A protein surface that mixes acidic side chains with exposed hydrophobic ones poses a chemical problem: a binder must cover the nonpolar groups without stranding nearby charges and backbone atoms away from water. The target here, a DUF4259 domain-containing protein from Actinomycetes, presents such a surface to a 123-residue nanobody.

Target sequence: MMVEDFPAKEESIIREVLLEGLDDWVPVDRVIGMARELAEEDGEEFRGLATSVLELVLRRELMTVGEIGESGFESWLAPADAVVASVVARLDGVDWLPLGGACWLANTSAGDRLATEWLAG

Starting nanobody: QWQLVESGGGLVQAGGSLRLSCTASGFTVSIHYMGWYRQTAGNEREWVAFILRSGYTYYADSVKGRFTISRDNAKNTVYLQMNSLKPEDTAVYYCAAQVREEGSSAAEGKLYWGQGTPVTVSS

Predicted starting complex, target first:
């Protein structure tokens, strides 16, 4: 069993996003919304927290980012080191208010395994 | 083994309302994401609205405040309530659903499509 070690706030968001990802494709809006809620509680800036979550799920390949095409989920063809910068650039372009139009996240098999391990305790 | 059946399209005057529905039937597999797309002649299908299995909803800018998507999970049905219709809403409307086999990941998920229901909004 692989054990992942995350900072506390990031882990809280990653748990929810990966659990949603067991059932759904997840728009990036969900990461942003949870980051806003947690950052508001502590009077902190939410963009840094959201970016840290994206770094963790994408660089560790727990999720992939892409578009919903006619045949299904279409992952972006970018290395993990470059893909987060691409997501941030899209979010910057819409002032971090994507409203379903920026990009989507989907669990990989590794993301599903981690989420399933978390459900089992 | 399963099908998506759309209904509710038709001809309506500008300012009018229509309610589309899409029922998924014959399933032994799980239905997750559901949504509505539309297509005008000579163009690619464009996203209109979708609803996640979790209940979160998202809308294209062009329909925000006028269209409402909802789902009834007990009936495997998604609805699109279209109010304040405009001639530019004229299109064939397609229901789409994510259908997943047991053991597949979301990244492997596929969209399946209904036959489409035409909507014409006259000026």
């Amino acid at each position: 069993m692989m054990v992942e070690d995350f900072p506390a706030k990031e882990e809280s968001i990653i748990r929810e996003v990966l659990l949603e990802g067991l059932d759904d494709w997840v728009p990036v809006d969900r990461v942003i919304g949870m980051a806003r809620e947690l950052a508001e509680e502590d009077g902190e800036e939410f963009r840094g927290l959201a970016t840290s979550v994206l770094e963790l799920v994408l660089r560790r390949e727990l999720m992939t980012v892409g578009e919903i095409g006619e045949s299904g989920f279409e992952s972006w063809l970018a290395p993990a080191d470059a893909v987060v910068a691409s997501v941030v650039a899209r979010l910057d372009g819409v002032d971090w208010l994507p409203l379903g139009g920026a990009c989507w996240l989907a669990n990989t098999s590794a993301g599903d395994r981690l989420a399933t391990e978390w459900l089992a305790g | 083994q399963w099908q998506l059946v759309e209904s509710g399209g038709g001809l309506v005057q500008a300012g009018g309302s229509l309610r589309l529905s899409c029922t998924a039937s014959g399933f032994t597999v799980s239905i997750h994401y559901m949504g509505w797309y539309r297509q005008t002649a000579g163009n690619e299908r464009e996203w209109v609205a979708f609803i996640l299995r979790s209940g979160y909803t998202y809308y294209a800018d062009s329909v925000k405040g006028r269209f409402t998507i909802s789902r009834d999970n007990a009936k495997n049905t998604v609805y699109l309530q279209m109010n304040s219709l405009k001639p530019e809403d004229t299109a064939v409307y397609y229901c789409a659903a994510q259908v997943r086999e047991e053991g597949s990941s979301a990244a492997e998920g596929k969209l399946y499509w209904g036959q489409g229901t035409p909507v014409t909004v006259s000026s």

None of these binders has been made or assayed, so all structures and binding outcomes are computed. Residues are numbered sequentially along each chain, not by an antibody scheme. Each variant is built from and compared with the working design, the best one so far.

## Variant 1: position 111

The first replacement is leucine 111 to asparagine, in CDR3. The leucine lies against target Trp25, Ile68 and Gly72 and shares a backbone hydrogen bond with Ser71. Predicted binding is reduced. No reliable complex emerges, probably because a polar amide covers this nonpolar patch poorly.

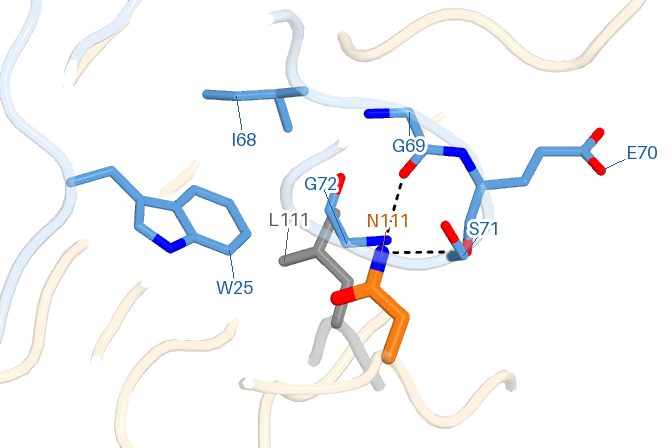
Leucine 111 (gray) to asparagine (orange), with target residues including Trp25, Ile68 and Ser71 in blue. The close-ups each come from a single predicted structure, whose polar contacts are dashed; the text goes by what most predictions agree on, which may be fewer bonds.

## Variant 2: position 52

Changing leucine 52 to isoleucine alters a CDR2 residue that rests on target Asp24 and Trp104. The replacement is expected to hurt greatly, and the binder cannot be placed with confidence. Since the two side chains are isomers, shape is the likely cause: isoleucine branches closer to the backbone.

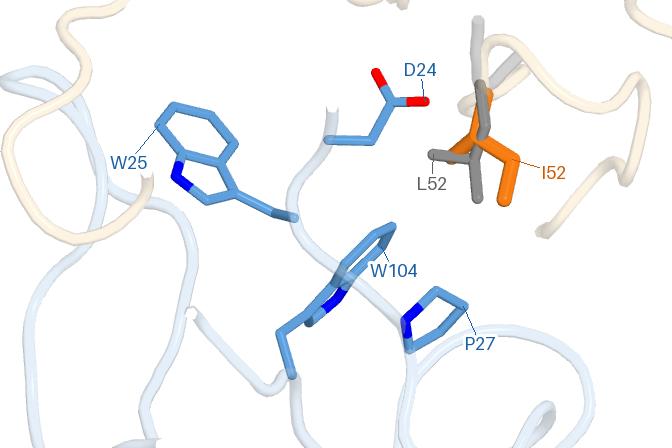
Leucine 52 to isoleucine, beside target Asp24, Trp25, Pro27 and Trp104.

## Variant 3: positions 52, 56 and 105

This variant combines leucine 52 to phenylalanine, tyrosine 56 to phenylalanine and serine 105 to threonine. On the target, the leucine meets Asp24 and Trp104, the tyrosine hydrogen-bonds to Arg30, and the serine touches Thr108. The predicted effect is strongly negative. Without a dependable structure, the loss cannot be divided among the three.

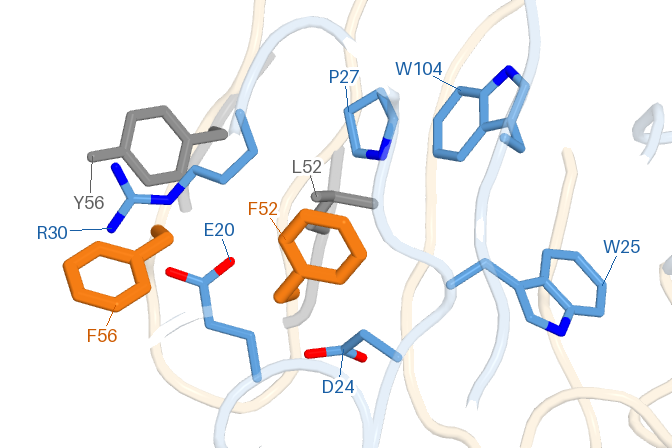
Leucine 52 and tyrosine 56, each to phenylalanine, near target Asp24, Arg30 and Trp104.

## Variant 4: positions 52, 98 and 110

Leucine 52 to lysine comes with glutamine 98 to aspartate and lysine 110 to threonine. The leucine contacts target Asp24 and Trp104, the glutamine leans on target Trp25, and the original lysine grazes target Trp25, Ser71 and Gly72. This is a far poorer predicted binder, with no trustworthy pose. New charges beside tryptophans may be costly to bury, though no replacement is isolated.

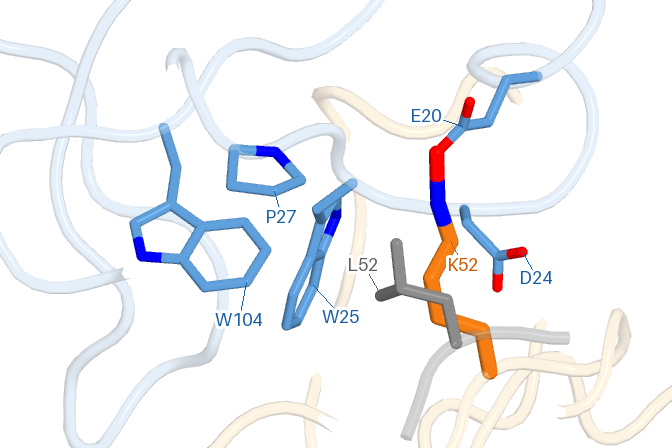
Leucine 52 to lysine, with target Glu20, Asp24, Trp25 and Trp104.

## Variant 5: position 98

Glutamine 98 to tyrosine changes only the CDR3 side chain just seen against target Trp25. It is predicted to diminish binding. The new contacts are uncertain, but the ring may need more room than the position offers.

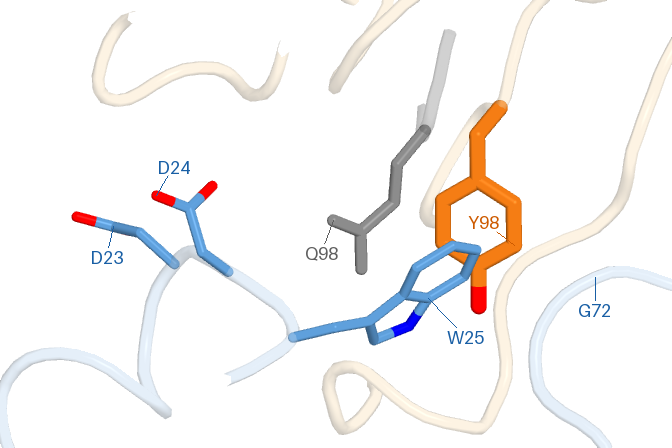
Glutamine 98 to tyrosine, near target Asp23, Asp24 and Trp25.

## Variant 6: positions 50, 52 and 106

Here the replacements are phenylalanine 50 to threonine, leucine 52 to tyrosine and alanine 106 to arginine. The first two original residues touch target Trp104, while the alanine meets the target's own Ala106 and hydrogen-bonds through its backbone to target Trp25. The combination is expected to hurt. No convincing arrangement is found, and either lost aromatic packing or added bulk could be responsible.

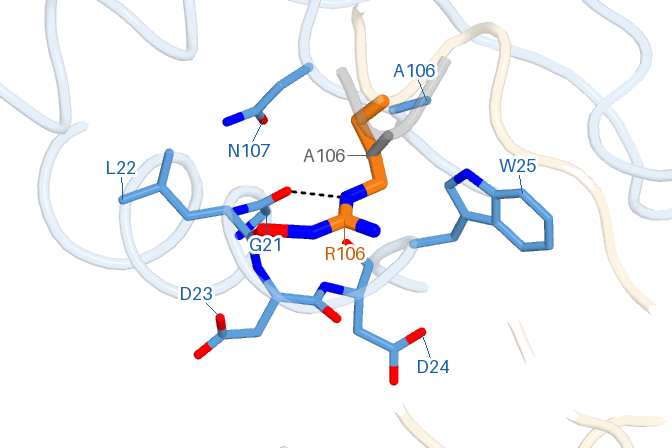
Binder alanine 106 to arginine, among target Asp23, Trp25, Ala106 and Asn107.

## Variant 7: position 104

Serine 104 to alanine removes a hydroxyl from a CDR3 residue that only brushes target Asp112. Predicted binding is essentially unchanged. Alanine makes the same marginal contact, suggesting that the hydroxyl contributes little. The starting nanobody remains the working design.

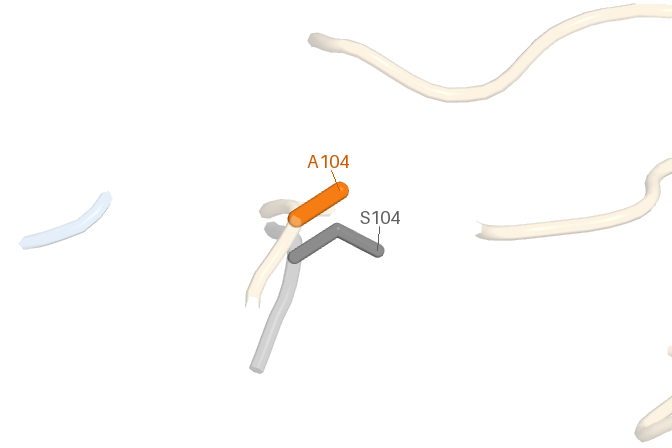
Serine 104 to alanine, with no target residue close enough to be drawn.

## Variant 8: position 58

Tyrosine 58 to valine shortens a CDR2 side chain lying against target Pro27 and Asp29. Predicted binding is improved, and the valine enters the working design. It now touches target Leu99 and Gly100, while binder Tyr56 gains contact with target Pro27. A compact hydrophobic group may let this part of CDR2 settle more comfortably against the target's loops.

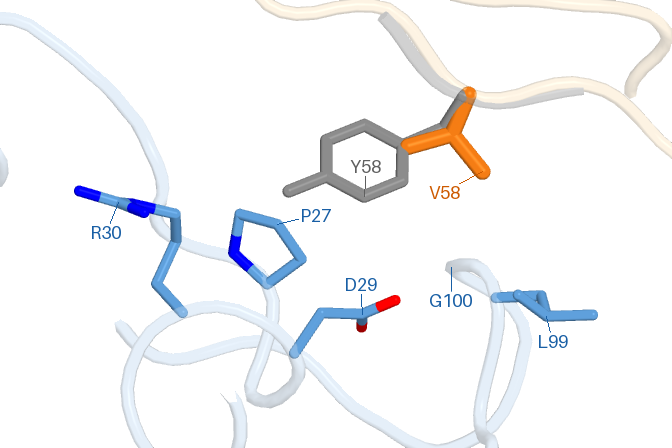
Tyrosine 58 to valine, with target Pro27, Asp29, Leu99 and Gly100.

## Variant 9: position 32

In CDR1, histidine 32 to arginine replaces a residue that touches target Asp23 and hydrogen-bonds to its backbone. The predicted effect is negative. Yet arginine keeps those contacts and adds a salt bridge to target Asp23 and a hydrogen bond to the backbone of target Leu22. The contacts do not explain this result.

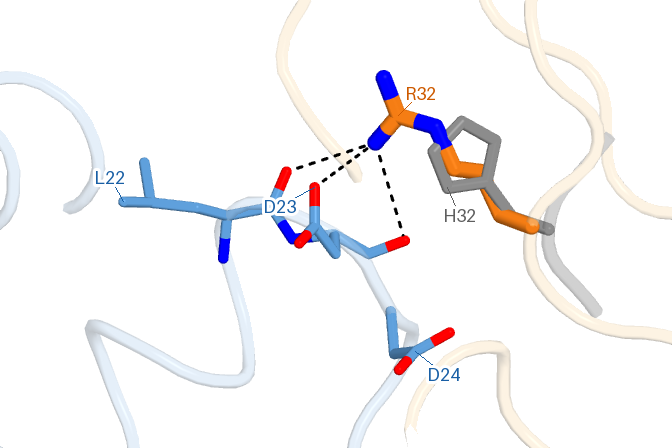
Histidine 32 to arginine, beside target Leu22, Asp23 and Asp24.

## Variant 10: position 109

Glycine 109 to tyrosine adds a ring where CDR3 skims target Trp25, Ser71, Gly72 and Phe73. Predicted binding is sharply reduced, and the complex is no longer well defined. The loop may need glycine's small size or its unusual backbone freedom.

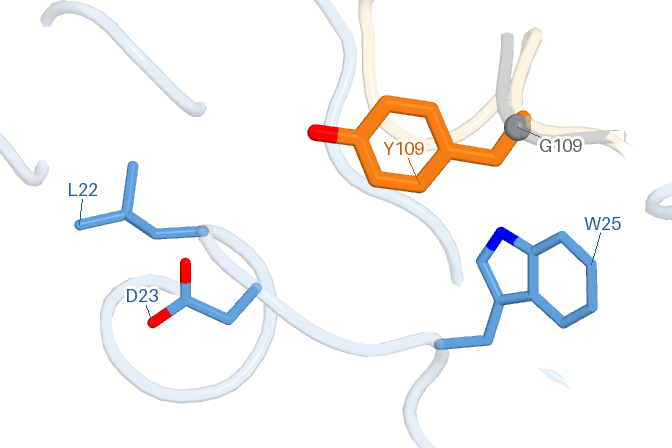
Glycine 109 to tyrosine, near target Leu22, Asp23 and Trp25.

## Variant 11: position 107

Alanine 107 to tryptophan enlarges a residue in light contact with target Trp25, Thr64, Phe73, Ala106 and Asn107. The result is a much poorer predicted binder that lacks a reliable pose. Light contact need not imply spare room, and the indole probably does not fit.

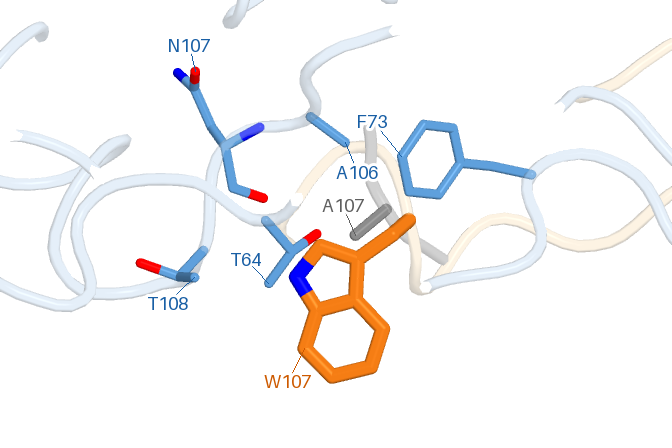
Alanine 107 to tryptophan, with target Thr64, Phe73, Ala106 and Asn107.

## Variant 12: position 56

Tyrosine 56 to phenylalanine now appears alone. In the working design, the tyrosine sits against target Pro27 and Arg30. Removing its hydroxyl is predicted to diminish binding severely, leaving no credible complex. A polar role is plausible, since the tyrosine hydrogen-bonds to target Arg30 in the starting model, but its packing contacts in the working design do not account for so large a loss.

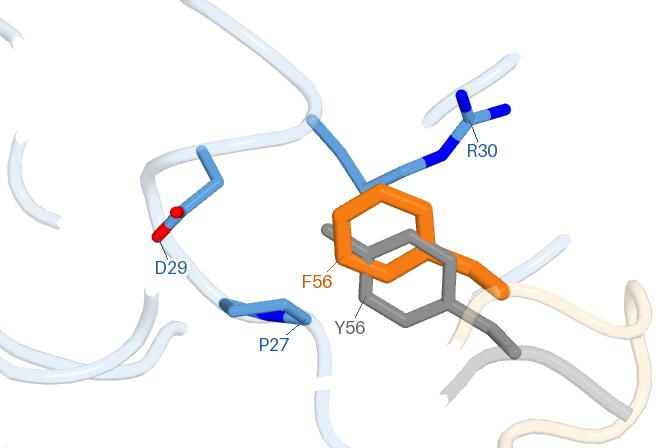
Tyrosine 56 to phenylalanine, beside target Pro27, Asp29 and Arg30.

## Variant 13: position 33

Tyrosine 33 to glutamine exchanges a CDR1 ring that contacts target Trp25, Ile68 and Trp104 for an amide. This is predicted to boost binding greatly, and it is carried forward.

The glutamine lies against target Asp24 and Trp25 and hydrogen-bonds to the latter's backbone. In the binder's framework, Arg45 engages target Glu70 and Trp47 reaches target Gly101. Meanwhile, binder His32 releases target Asp23, and binder Val58 leaves target Leu99. A slimmer side chain that satisfies a backbone polar group may allow the whole nanobody to seat differently.

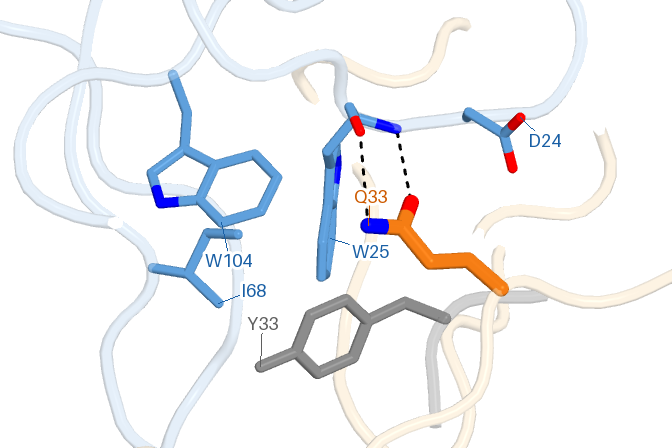
Tyrosine 33 to glutamine, among target Asp24, Trp25, Ile68 and Trp104.

## Variant 14: positions 52, 101 and 104

Leucine 52 to phenylalanine is joined by glutamate 101 to proline and serine 104 to glycine. The leucine touches target Asp24, the glutamate has no persistent partner, and the serine grazes target Asp112. Together they are expected to hurt badly.

Phenylalanine adds contact with target Pro27, but binder Tyr56 loses its own. The hydrogen bond from binder Ser54 to target Asp24 also disappears, as does the contact of binder Trp47 with target Gly101. The larger ring may crowd its neighbors, although it is not tested alone.

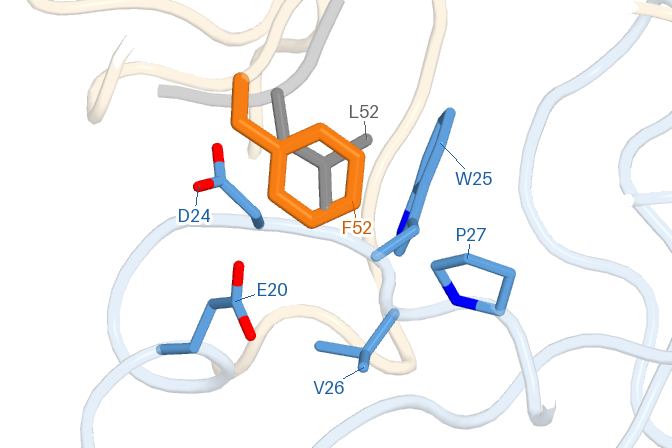
Leucine 52 to phenylalanine, near target Asp24, Trp25 and Pro27.

## Variant 15: positions 101, 104 and 105

Glutamate 101 to proline and serine 104 to glycine, at positions with little or no target contact, now accompany serine 105 to threonine. Binder Ser105 touches target Thr108 and hydrogen-bonds to the backbone of target Asn107. The set is expected to help, and all three replacements are kept.

The threonine makes only glancing contacts, and binder Ser54, Ala106 and Ala107 lose interactions. However, binder Tyr37 gains a hydrogen bond to the backbone of target Gly69, and binder Trp47 meets target Ile68. Binder Glu44 also approaches the like-charged target Glu70. A change in CDR3 conformation may favor framework contact, but no single replacement can take the credit. Because variant 14 shares the proline and glycine, its phenylalanine becomes the likelier cause of that loss.

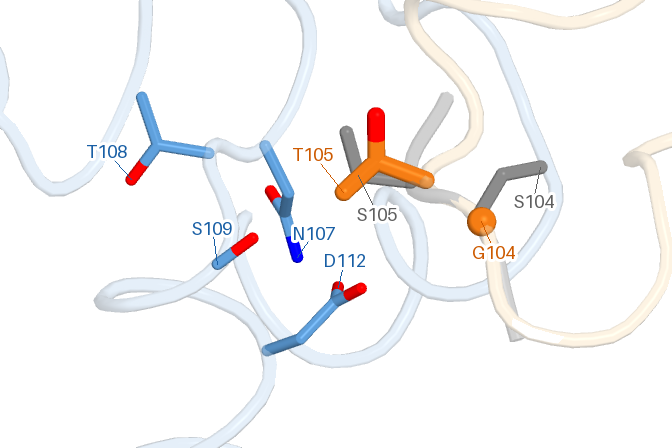
Serine 105 to threonine and serine 104 to glycine, with target Asn107, Thr108, Ser109 and Asp112.

## The resulting design

Variant 15 is the best overall and a far better predicted binder than the start, with a confidently modelled interface. It carries the new residues Gln33, Val58, Pro101, Gly104 and Thr105.

Final sequence: QWQLVESGGGLVQAGGSLRLSCTASGFTVSIHQMGWYRQTAGNEREWVAFILRSGYTVYADSVKGRFTISRDNAKNTVYLQMNSLKPEDTAVYYCAAQVRPEGGTAAEGKLYWGQGTPVTVSS

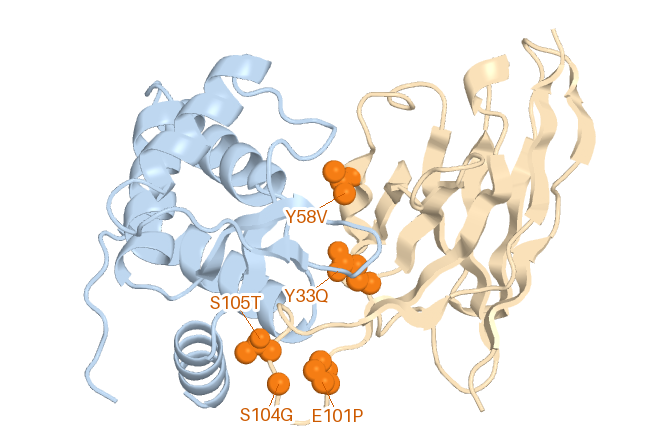
The final complex, with the target pale blue, the binder pale orange and side chains that differ from the start as orange spheres.

## What this target wants from a binder

The predictions favor hydrophobic cover for target Trp25, Ile68 and Trp104, supplied by binder Trp47, Phe50 and Leu111. A compact valine at binder position 58 extends this cover, ending up against target Pro27 and Trp104. Beside the patch, the models favor glutamine over tyrosine at binder positions 33 and 98, where the amides hydrogen-bond to the target's backbone. At the acidic edges, binder Arg53 and Arg100 pair with target Asp23, and binder Arg45 with target Glu70, although no variant tests these arginines.

The predictions also favor keeping the binder's Leu52, the hydroxyl of its Tyr56, and its small Ala107 and Gly109. Its Pro101, Gly104 and Thr105 are supported only as a set. The binder changes to avoid are large rings at 107 and 109, asparagine at 111, even an isomeric substitution at 52, and arginine at 32, where a complementary charge still gives weaker predicted binding.